# Nanobody mutations against a Marinobacter SPOR domain-containing protein

The target is a SPOR domain-containing protein from Marinobacter.

Target sequence: MPIGELRAREGWTLQLVAGNYESTVLEVLGRASDGSALEYTVGERQGRQWFMLLYGRFASQAEAQAAARNLPPELGVSNAWARAFRSL

Starting nanobody, numbered sequentially along the chain: QLQLVESGGGLVQPGGSLRLSCEASGFTVSSSTTYWYRQAPGKQRELVAFIKRSGTTVYADSVKGRFTISRDNAKNTVYLQMNSLRPEDTAIYYCAKPDDNPASTGKYWGKGTPVTVSS

Predicted starting complex, target first:
Amino acid sequence: MPIGELRAREGWTLQLVAGNYESTVLEVLGRASDGSALEYTVGERQGRQWFMLLYGRFASQAEAQAAARNLPPELGVSNAWARAFRSL
Amino acid sequence: QLQLVESGGGLVQPGGSLRLSCEASGFTVSSSTTYWYRQAPGKQRELVAFIKRSGTTVYADSVKGRFTISRDNAKNTVYLQMNSLRPEDTAIYYCAKPDDNPASTGKYWGKGTPVTVSS
């Protein structure tokens, strides 16, 4: 997903993982069930590619934070970060 | 006992093709995701492609359009067809499957099959 399209969305998402390597996000995507609310994008951070895996769309920060406690356990993510789409 | 055995690696010229095989025993390949990884000398191991239980396939950007992952359930084998090979594809290629414990991020790994792309 192009990062500019994600930034144009209203609302909030959960950043599950991020890093300089595509393998970081693909690893989690490989564990996910088909039809999971997962998307990933690539931006730039300190002159390097920055891959981010995102889960869901929520109307508020509170809803995103509540969803973080109910993530599918097969994703292996314990520290999801609630972010506004505009802040990506 | 769970086992994954890779084969089909070798020396090939740039632009050439190889098909790697990952034969599974102790589990059915259609019951889980199968990954292909590679590791070049001095580099971190990187994910190349995977095929999910459903048959959904995903590829790293560096191999899209050149590599194809597929599965033959009757032979309990996953393949990686590698076309238009480049020197940067030189690596040891590993197949892997996730641990059956859903809380684990560990994997069962094969021993690898070396691929060298050189003129």
């Amino acid at each position: 997903m192009p990062i500019g399209e994600l930034r144009a969305r209203e609302g909030w998402t959960l950043q599950l993982v991020a890093g300089n390597y595509e393998s970081t996000v693909l690893e989690v995507l490989g564990r996910a069930s088909d039809g999971s609310a997962l998307e990933y994008t690539v931006g730039e951070r300190q002159g390097r590619q920055w891959f981010m895996l995102l889960y869901g769309r929520f109307a508020s920060q509170a809803e995103a934070q509540a969803a973080a406690r109910n993530l599918p356990p097969e994703l292996g993510v314990s520290n999801a970060w609630a972010r506004a789409f505009r802040s990506l | 006992q769970l086992q994954l055995v890779e084969s089909g690696g070798g020396l090939v010229q740039p632009g050439g093709s190889l098909r790697l095989s990952c034969e599974a025993s102790g589990f059915t390949v259609s019951s889980s995701t199968t990954y292909w990884y590679r590791q070049a000398p001095g580099k971190q191991r990187e994910l190349v492609a995977f095929i999910k239980r459903s048959g959904t396939t995903v590829y790293a950007d560096s191999v899209k359009g050149r590599f194809t992952i597929s599965r033959d359930n009757a032979k309990n084998t996953v393949y990686l067809q590698m076309n238009s090979l480049r020197p940067e594809d030189t690596a040891i290629y590993y197949c892997a499957k996730p641990d059956d414990n859903p809380a684990s991020t560990g994997k069962y790994w094969g021993k690898g099959t070396p691929v060298t792309v050189s003129s």

All structures and binding outcomes here come from prediction, and none has been measured.

## Candidate 1

Q: What does F to S at position 50, in the binder's CDR2, do?

A: Predicted binding is greatly reduced. F50 lies against target L26, L29 and G30, and serine probably leaves that hydrophobic patch uncovered. The starting sequence remains the working design.

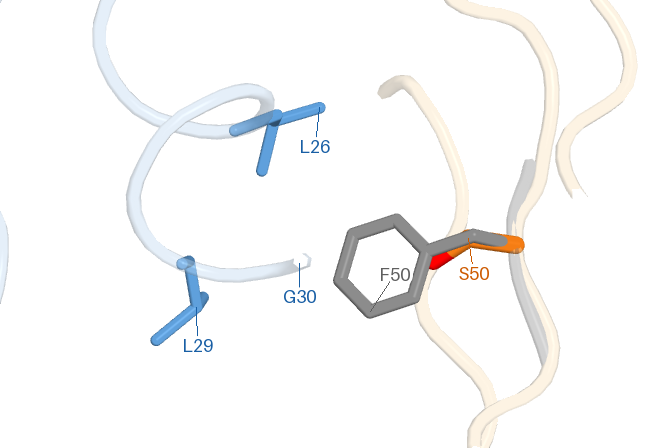
F to S at position 50, overlaid on the earlier pose, with the old side chain gray, the new one orange and target L26, L29 and G30 blue. Only one of the repeated predictions is pictured each time, with dashes for its possible hydrogen bonds; the description keeps to bonds found in a majority of the models.

## Candidate 2

Q: How does T to Q at position 33, in CDR1, fare?

A: It is predicted to impair binding severely. T33 hydrogen-bonds to the backbone of target G30, and glutamine may be too long for that space.

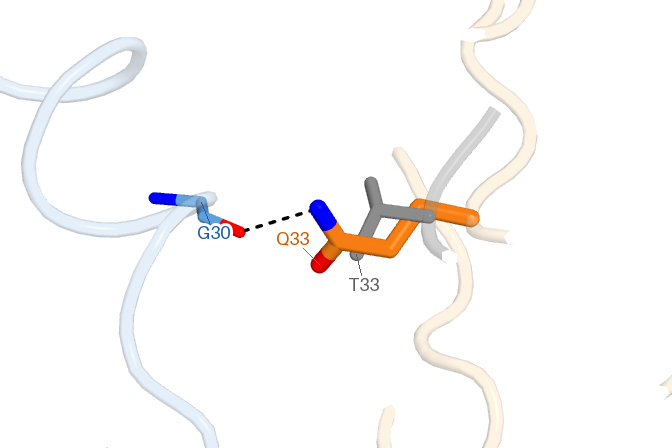
T to Q at position 33, with target G30.

## Candidate 3

Q: What about Y to Q at position 35 (CDR1) with K to Y at position 107 (CDR3)?

A: Predicted binding is reduced. The mutations remove a ring resting on target G30 and a salt bridge to target E27. Either loss could be responsible.

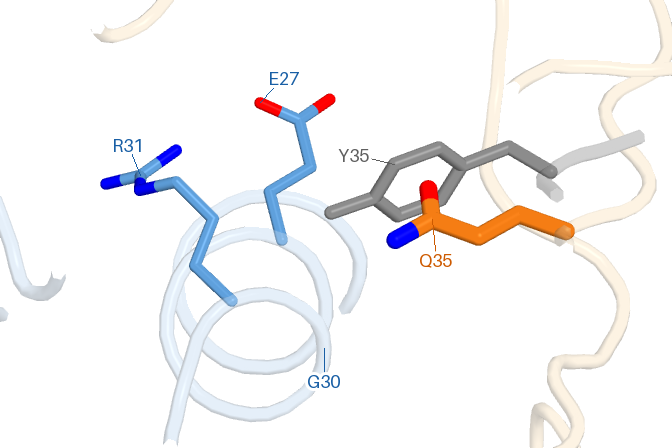
Y to Q at position 35, with target E27, G30 and R31.

## Candidate 4

Q: What follows from S to M at position 54 (CDR2) and T to G at position 105 (CDR3)?

A: The pair is predicted to impair binding. Methionine lacks the hydroxyl that S54 offers target D34, while T105 only grazes target R31. Position 54 is the likelier cause, though it is not isolated.

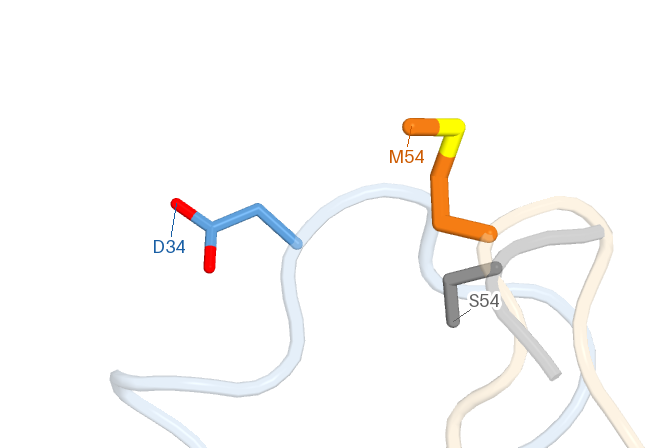
S to M at position 54, with target D34.

## Candidate 5

Q: How does CDR2 respond to F to W at position 50 and K to V at position 52?

A: Predicted binding is sharply reduced. K52 forms a salt bridge with target D34 and hydrogen-bonds to the target backbone at L29 and A32. Valine's side chain can do neither, and tryptophan may crowd F50's site.

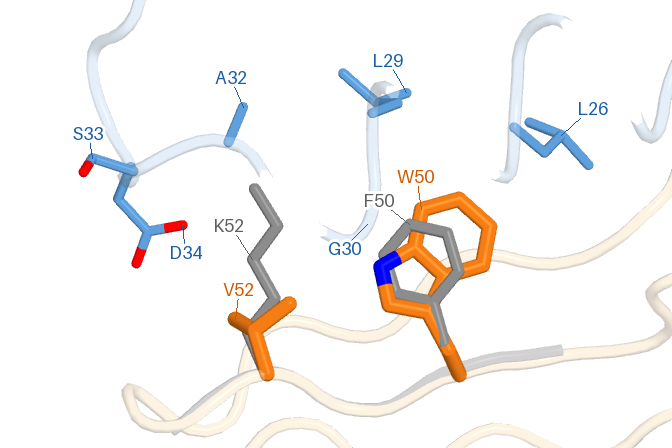
F to W at position 50 and K to V at position 52, overlaid on the earlier pose, with target L29, A32 and D34.

## Candidate 6

Q: What happens with K to W at position 52 and P to I at position 102, in CDR3?

A: Predicted binding is improved, and both mutations enter the working design. W52 gives up the salt bridge but covers target L29, A32 and G35, still bonding to A32's backbone. P102 skims target P73 and E74, whereas I102 makes no lasting contact.

Elsewhere, binder Y35 replaces T33 in bonding to target G30, and binder Y37 settles against target E27. Binder L47 loses its hydrogen bond to target S23, and F50 leaves target L26.

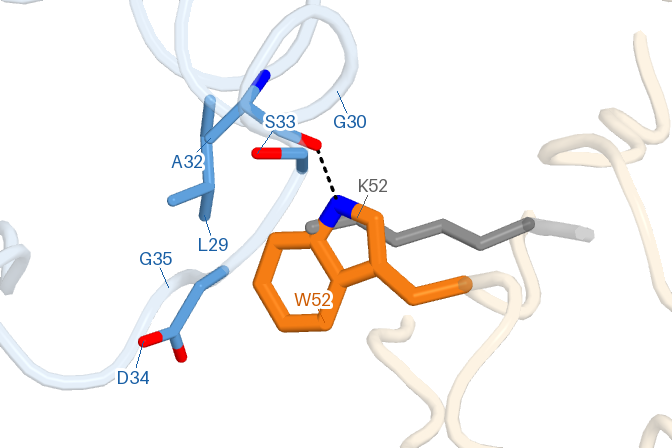
K to W at position 52, with target L29, A32, D34 and G35.

## Candidate 7

Q: What comes of F to I at position 50 with W to P at position 52?

A: They are predicted to impair binding greatly. Both aromatic side chains touching target L29 disappear, and proline cannot donate a hydrogen bond to target A32.

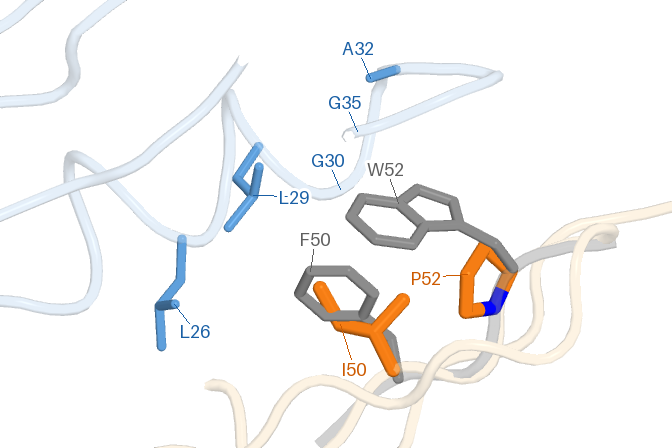
F to I at position 50 and W to P at position 52, overlaid on the earlier pose, with target L29, G30 and A32.

## Candidate 8

Q: And F to W at position 50 with W to M at position 52?

A: Predicted binding is again much reduced. The larger ring may fit poorly over target L29 and G30, and methionine cannot replace W52's hydrogen bond. No reliable model of the complex emerges to check either idea.

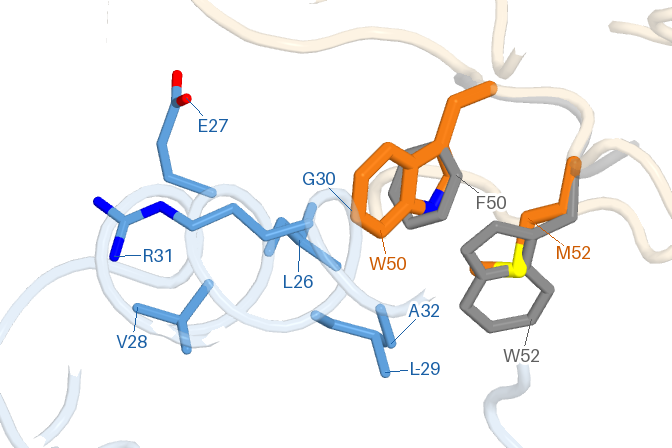
F to W at position 50 and W to M at position 52, overlaid on the earlier pose, with target L29, G30 and A32.

## Candidate 9

Q: What is the effect of P to K at position 98, in CDR3?

A: It is predicted to improve binding, so the working design takes K98. Proline has no persistent partner, but lysine reaches target R31, and binder T105 now rests there too. Lysine and arginine are both positive, so this contact probably helps through packing. Removing proline may also free the loop.

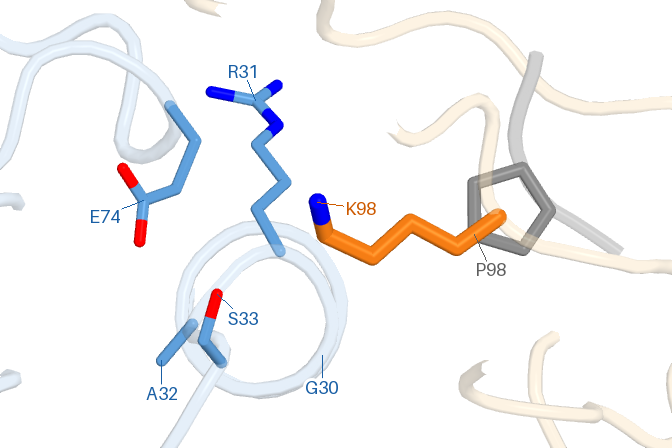
P to K at position 98, with target R31 and E74.

## Candidate 10

Q: How do Y to L at position 35 and F to R at position 50 fare?

A: Predicted binding is severely reduced. Leucine cannot keep Y35's hydrogen bond to the backbone of target G30, and arginine would bring a charge against hydrophobic target L29.

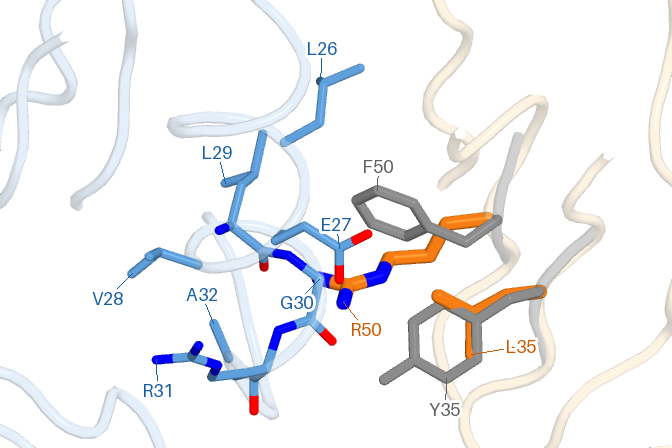
Y to L at position 35 and F to R at position 50, overlaid on the earlier pose, with target L29 and G30.

## Candidate 11

Q: What does V to M at position 58, in CDR2, do?

A: This mutation is predicted to impair binding. Methionine keeps valine's contact with target L29 and adds target Y40, so the contacts do not explain the result.

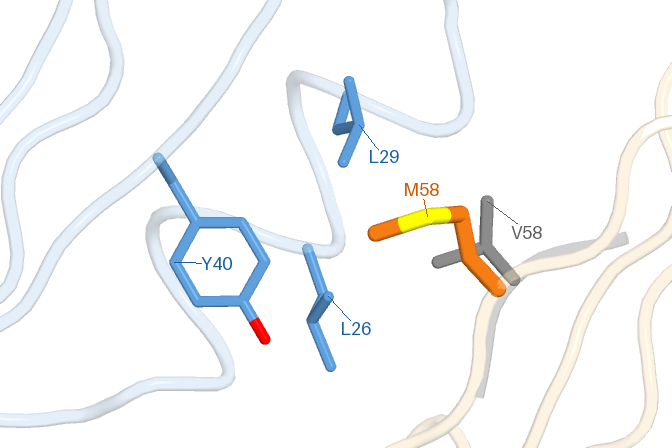
V to M at position 58, with target L26, L29 and Y40.

## Candidate 12

Q: What about Y to T at position 35 with F to M at position 50?

A: Predicted binding is greatly reduced. Both original rings lie over target G30. Glycine leaves the helix backbone exposed, which may suit flat rings better than these replacements.

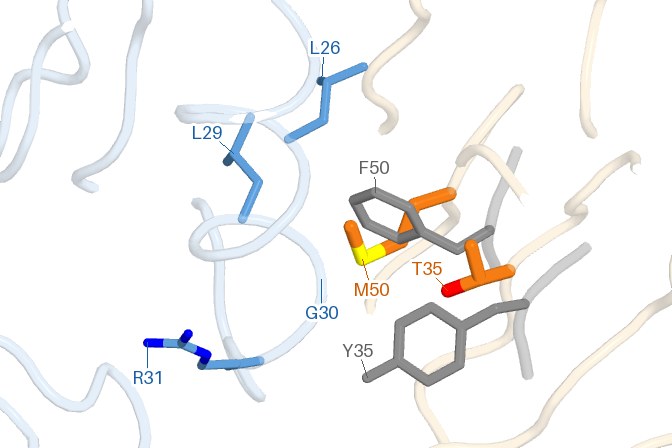
Y to T at position 35 and F to M at position 50, with target L29 and G30.

## Candidate 13

Q: What results from Y to N at position 35 and T to N at position 105?

A: Together they are predicted to impair binding heavily. Asparagine is probably too short to reach target G30 as Y35 does, and it may also disturb T105's fit against target R31.

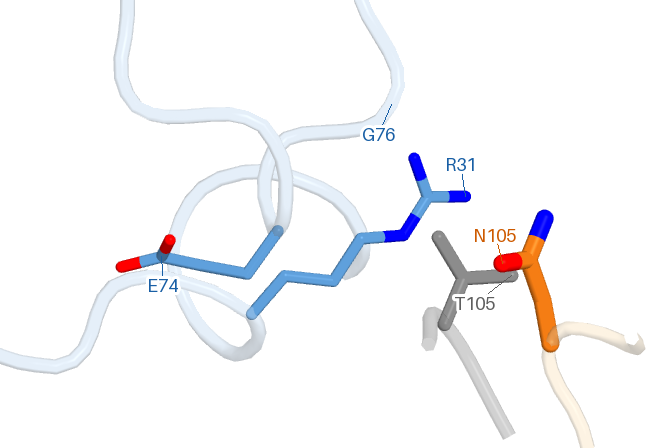
T to N at position 105, overlaid on the earlier pose, with target R31, E74 and G76.

## Candidate 14

Q: How do Y to R at position 59, in CDR2, and I to V at position 102 turn out?

A: Predicted binding is essentially unchanged, and neither is kept. Either residue at 59 only brushes target Y40, and valine loses just a glancing contact with target P73.

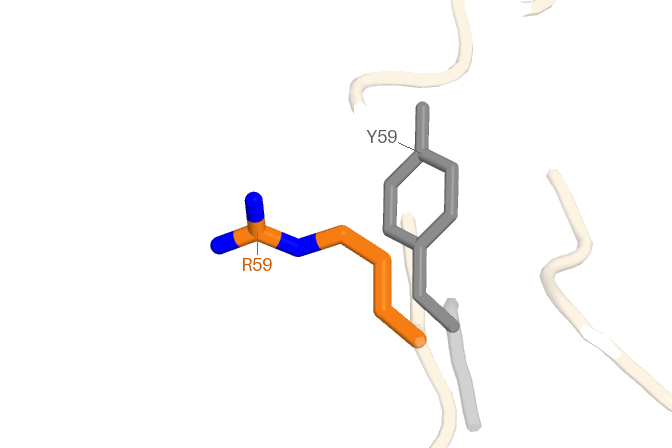
Y to R at position 59, with no target residue near enough to draw.

## Candidate 15

Q: What happens with V to W at position 58?

A: Predicted binding is sharply reduced. V58 sits against target L29. With methionine unfavorable and tryptophan more so, space here appears limited.

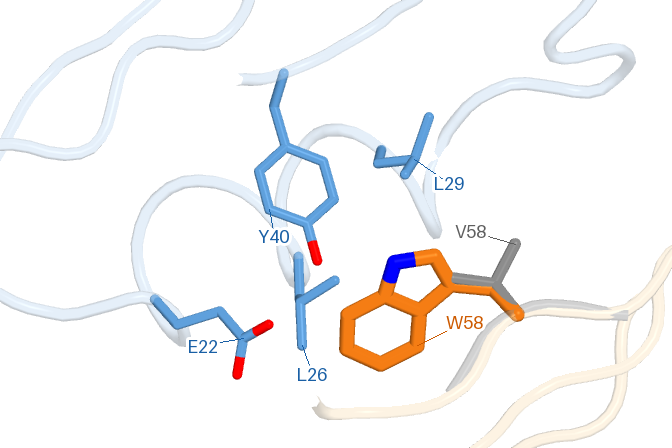
V to W at position 58, overlaid on the earlier pose, with target L26, L29 and Y40.

## Candidate 16

Q: What does W to K at position 52, restoring the starting residue, do?

A: It is predicted to impair binding greatly. Lysine bonds to the target backbone at L29 and A32 and touches target D34, which binder S54 now also contacts and hydrogen-bonds to. These gains apparently cannot replace tryptophan's coverage of target L29 and G35.

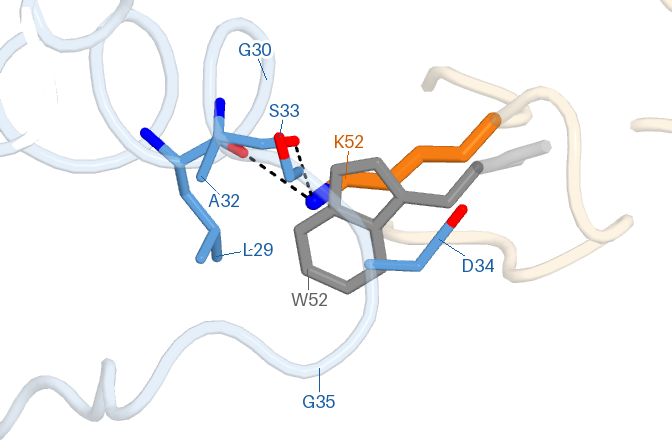
W to K at position 52, with target L29, A32, D34 and G35.

## Candidate 17

Q: What about W to R at position 52 with A to Y at position 103, in CDR3?

A: Predicted binding is improved, and both join the working design. R52 trades tryptophan's packing for contact with target D34 and bonds to the target backbone at L29 and A32. Binder S54 engages D34 through both backbone and side chain. Y103 rests on target P73, which alanine only skims.

Arginine's contacts resemble lysine's in candidate 16, so the gain may come from Y103 or from arginine's broad, flat tip. Neither mutation is tested alone.

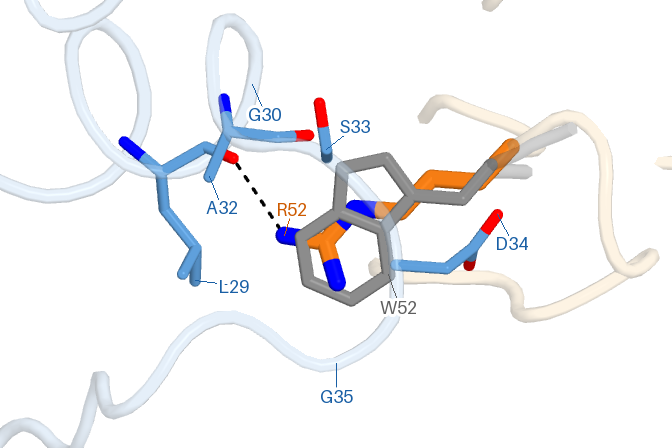
W to R at position 52, with target L29, A32 and D34.

## Candidate 18

Q: How do F to M at position 50 and I to L at position 102 fare?

A: Predicted binding is severely reduced. Methionine removes the ring over target L29 and G30. I102 by now lies against target P73 and forms a backbone hydrogen bond with target E74, so leucine's different branching may also matter.

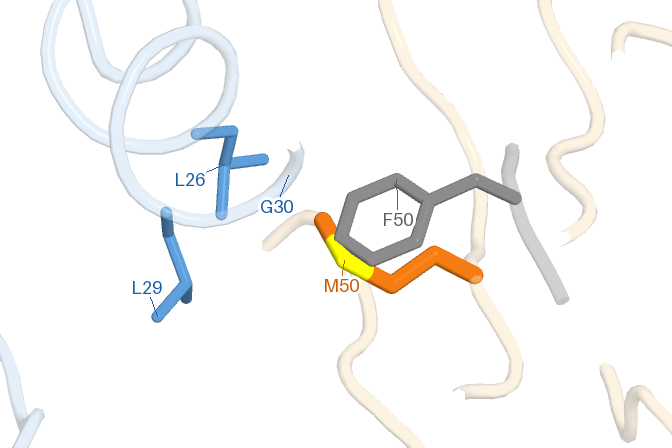
F to M at position 50, with target L26, L29 and G30.

## What this target wants

Candidate 17 is the best overall, with predicted binding greatly improved over the start. It carries the new residues R52, K98, I102 and Y103.

Final sequence: QLQLVESGGGLVQPGGSLRLSCEASGFTVSSSTTYWYRQAPGKQRELVAFIRRSGTTVYADSVKGRFTISRDNAKNTVYLQMNSLRPEDTAIYYCAKKDDNIYSTGKYWGKGTPVTVSS

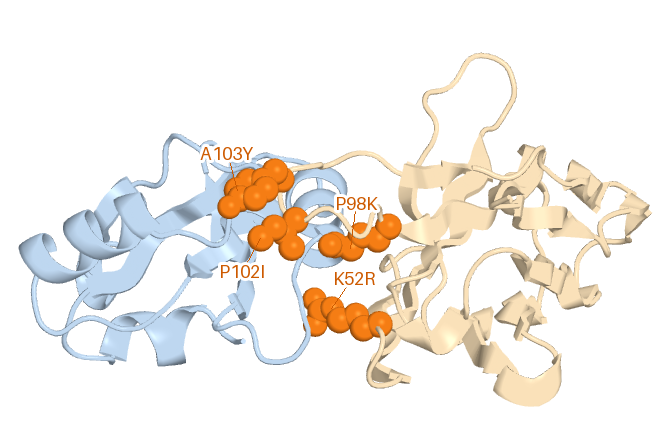
The final complex, with the target pale blue, the binder pale orange and side chains that differ from the start as orange spheres.

The predictions favor aromatic Y35 and F50 over the target helix at L29 and G30. Every candidate replacing either fares worse, although only F50 is changed alone. Near target A32 and D34, they favor a small, polar S54 and a large hydrogen-bond donor at binder position 52: tryptophan, or arginine when accompanied by Y103.

In CDR3, they favor K98, which touches target R31 alongside binder T105 and, in the final model, forms a salt bridge with target E74. Hydrophobic I102 and Y103 cover target P73. Binder Y37 and K107 give target E27 a hydrogen bond and a salt bridge. Framework L47 meets target L26, and D61 meets target E22 despite their like charges, but neither position is varied.

The predictions argue against stripping the rings from binder positions 35 and 50, against lysine in place of tryptophan at 52, and against glutamine at 33 or extra bulk at 58.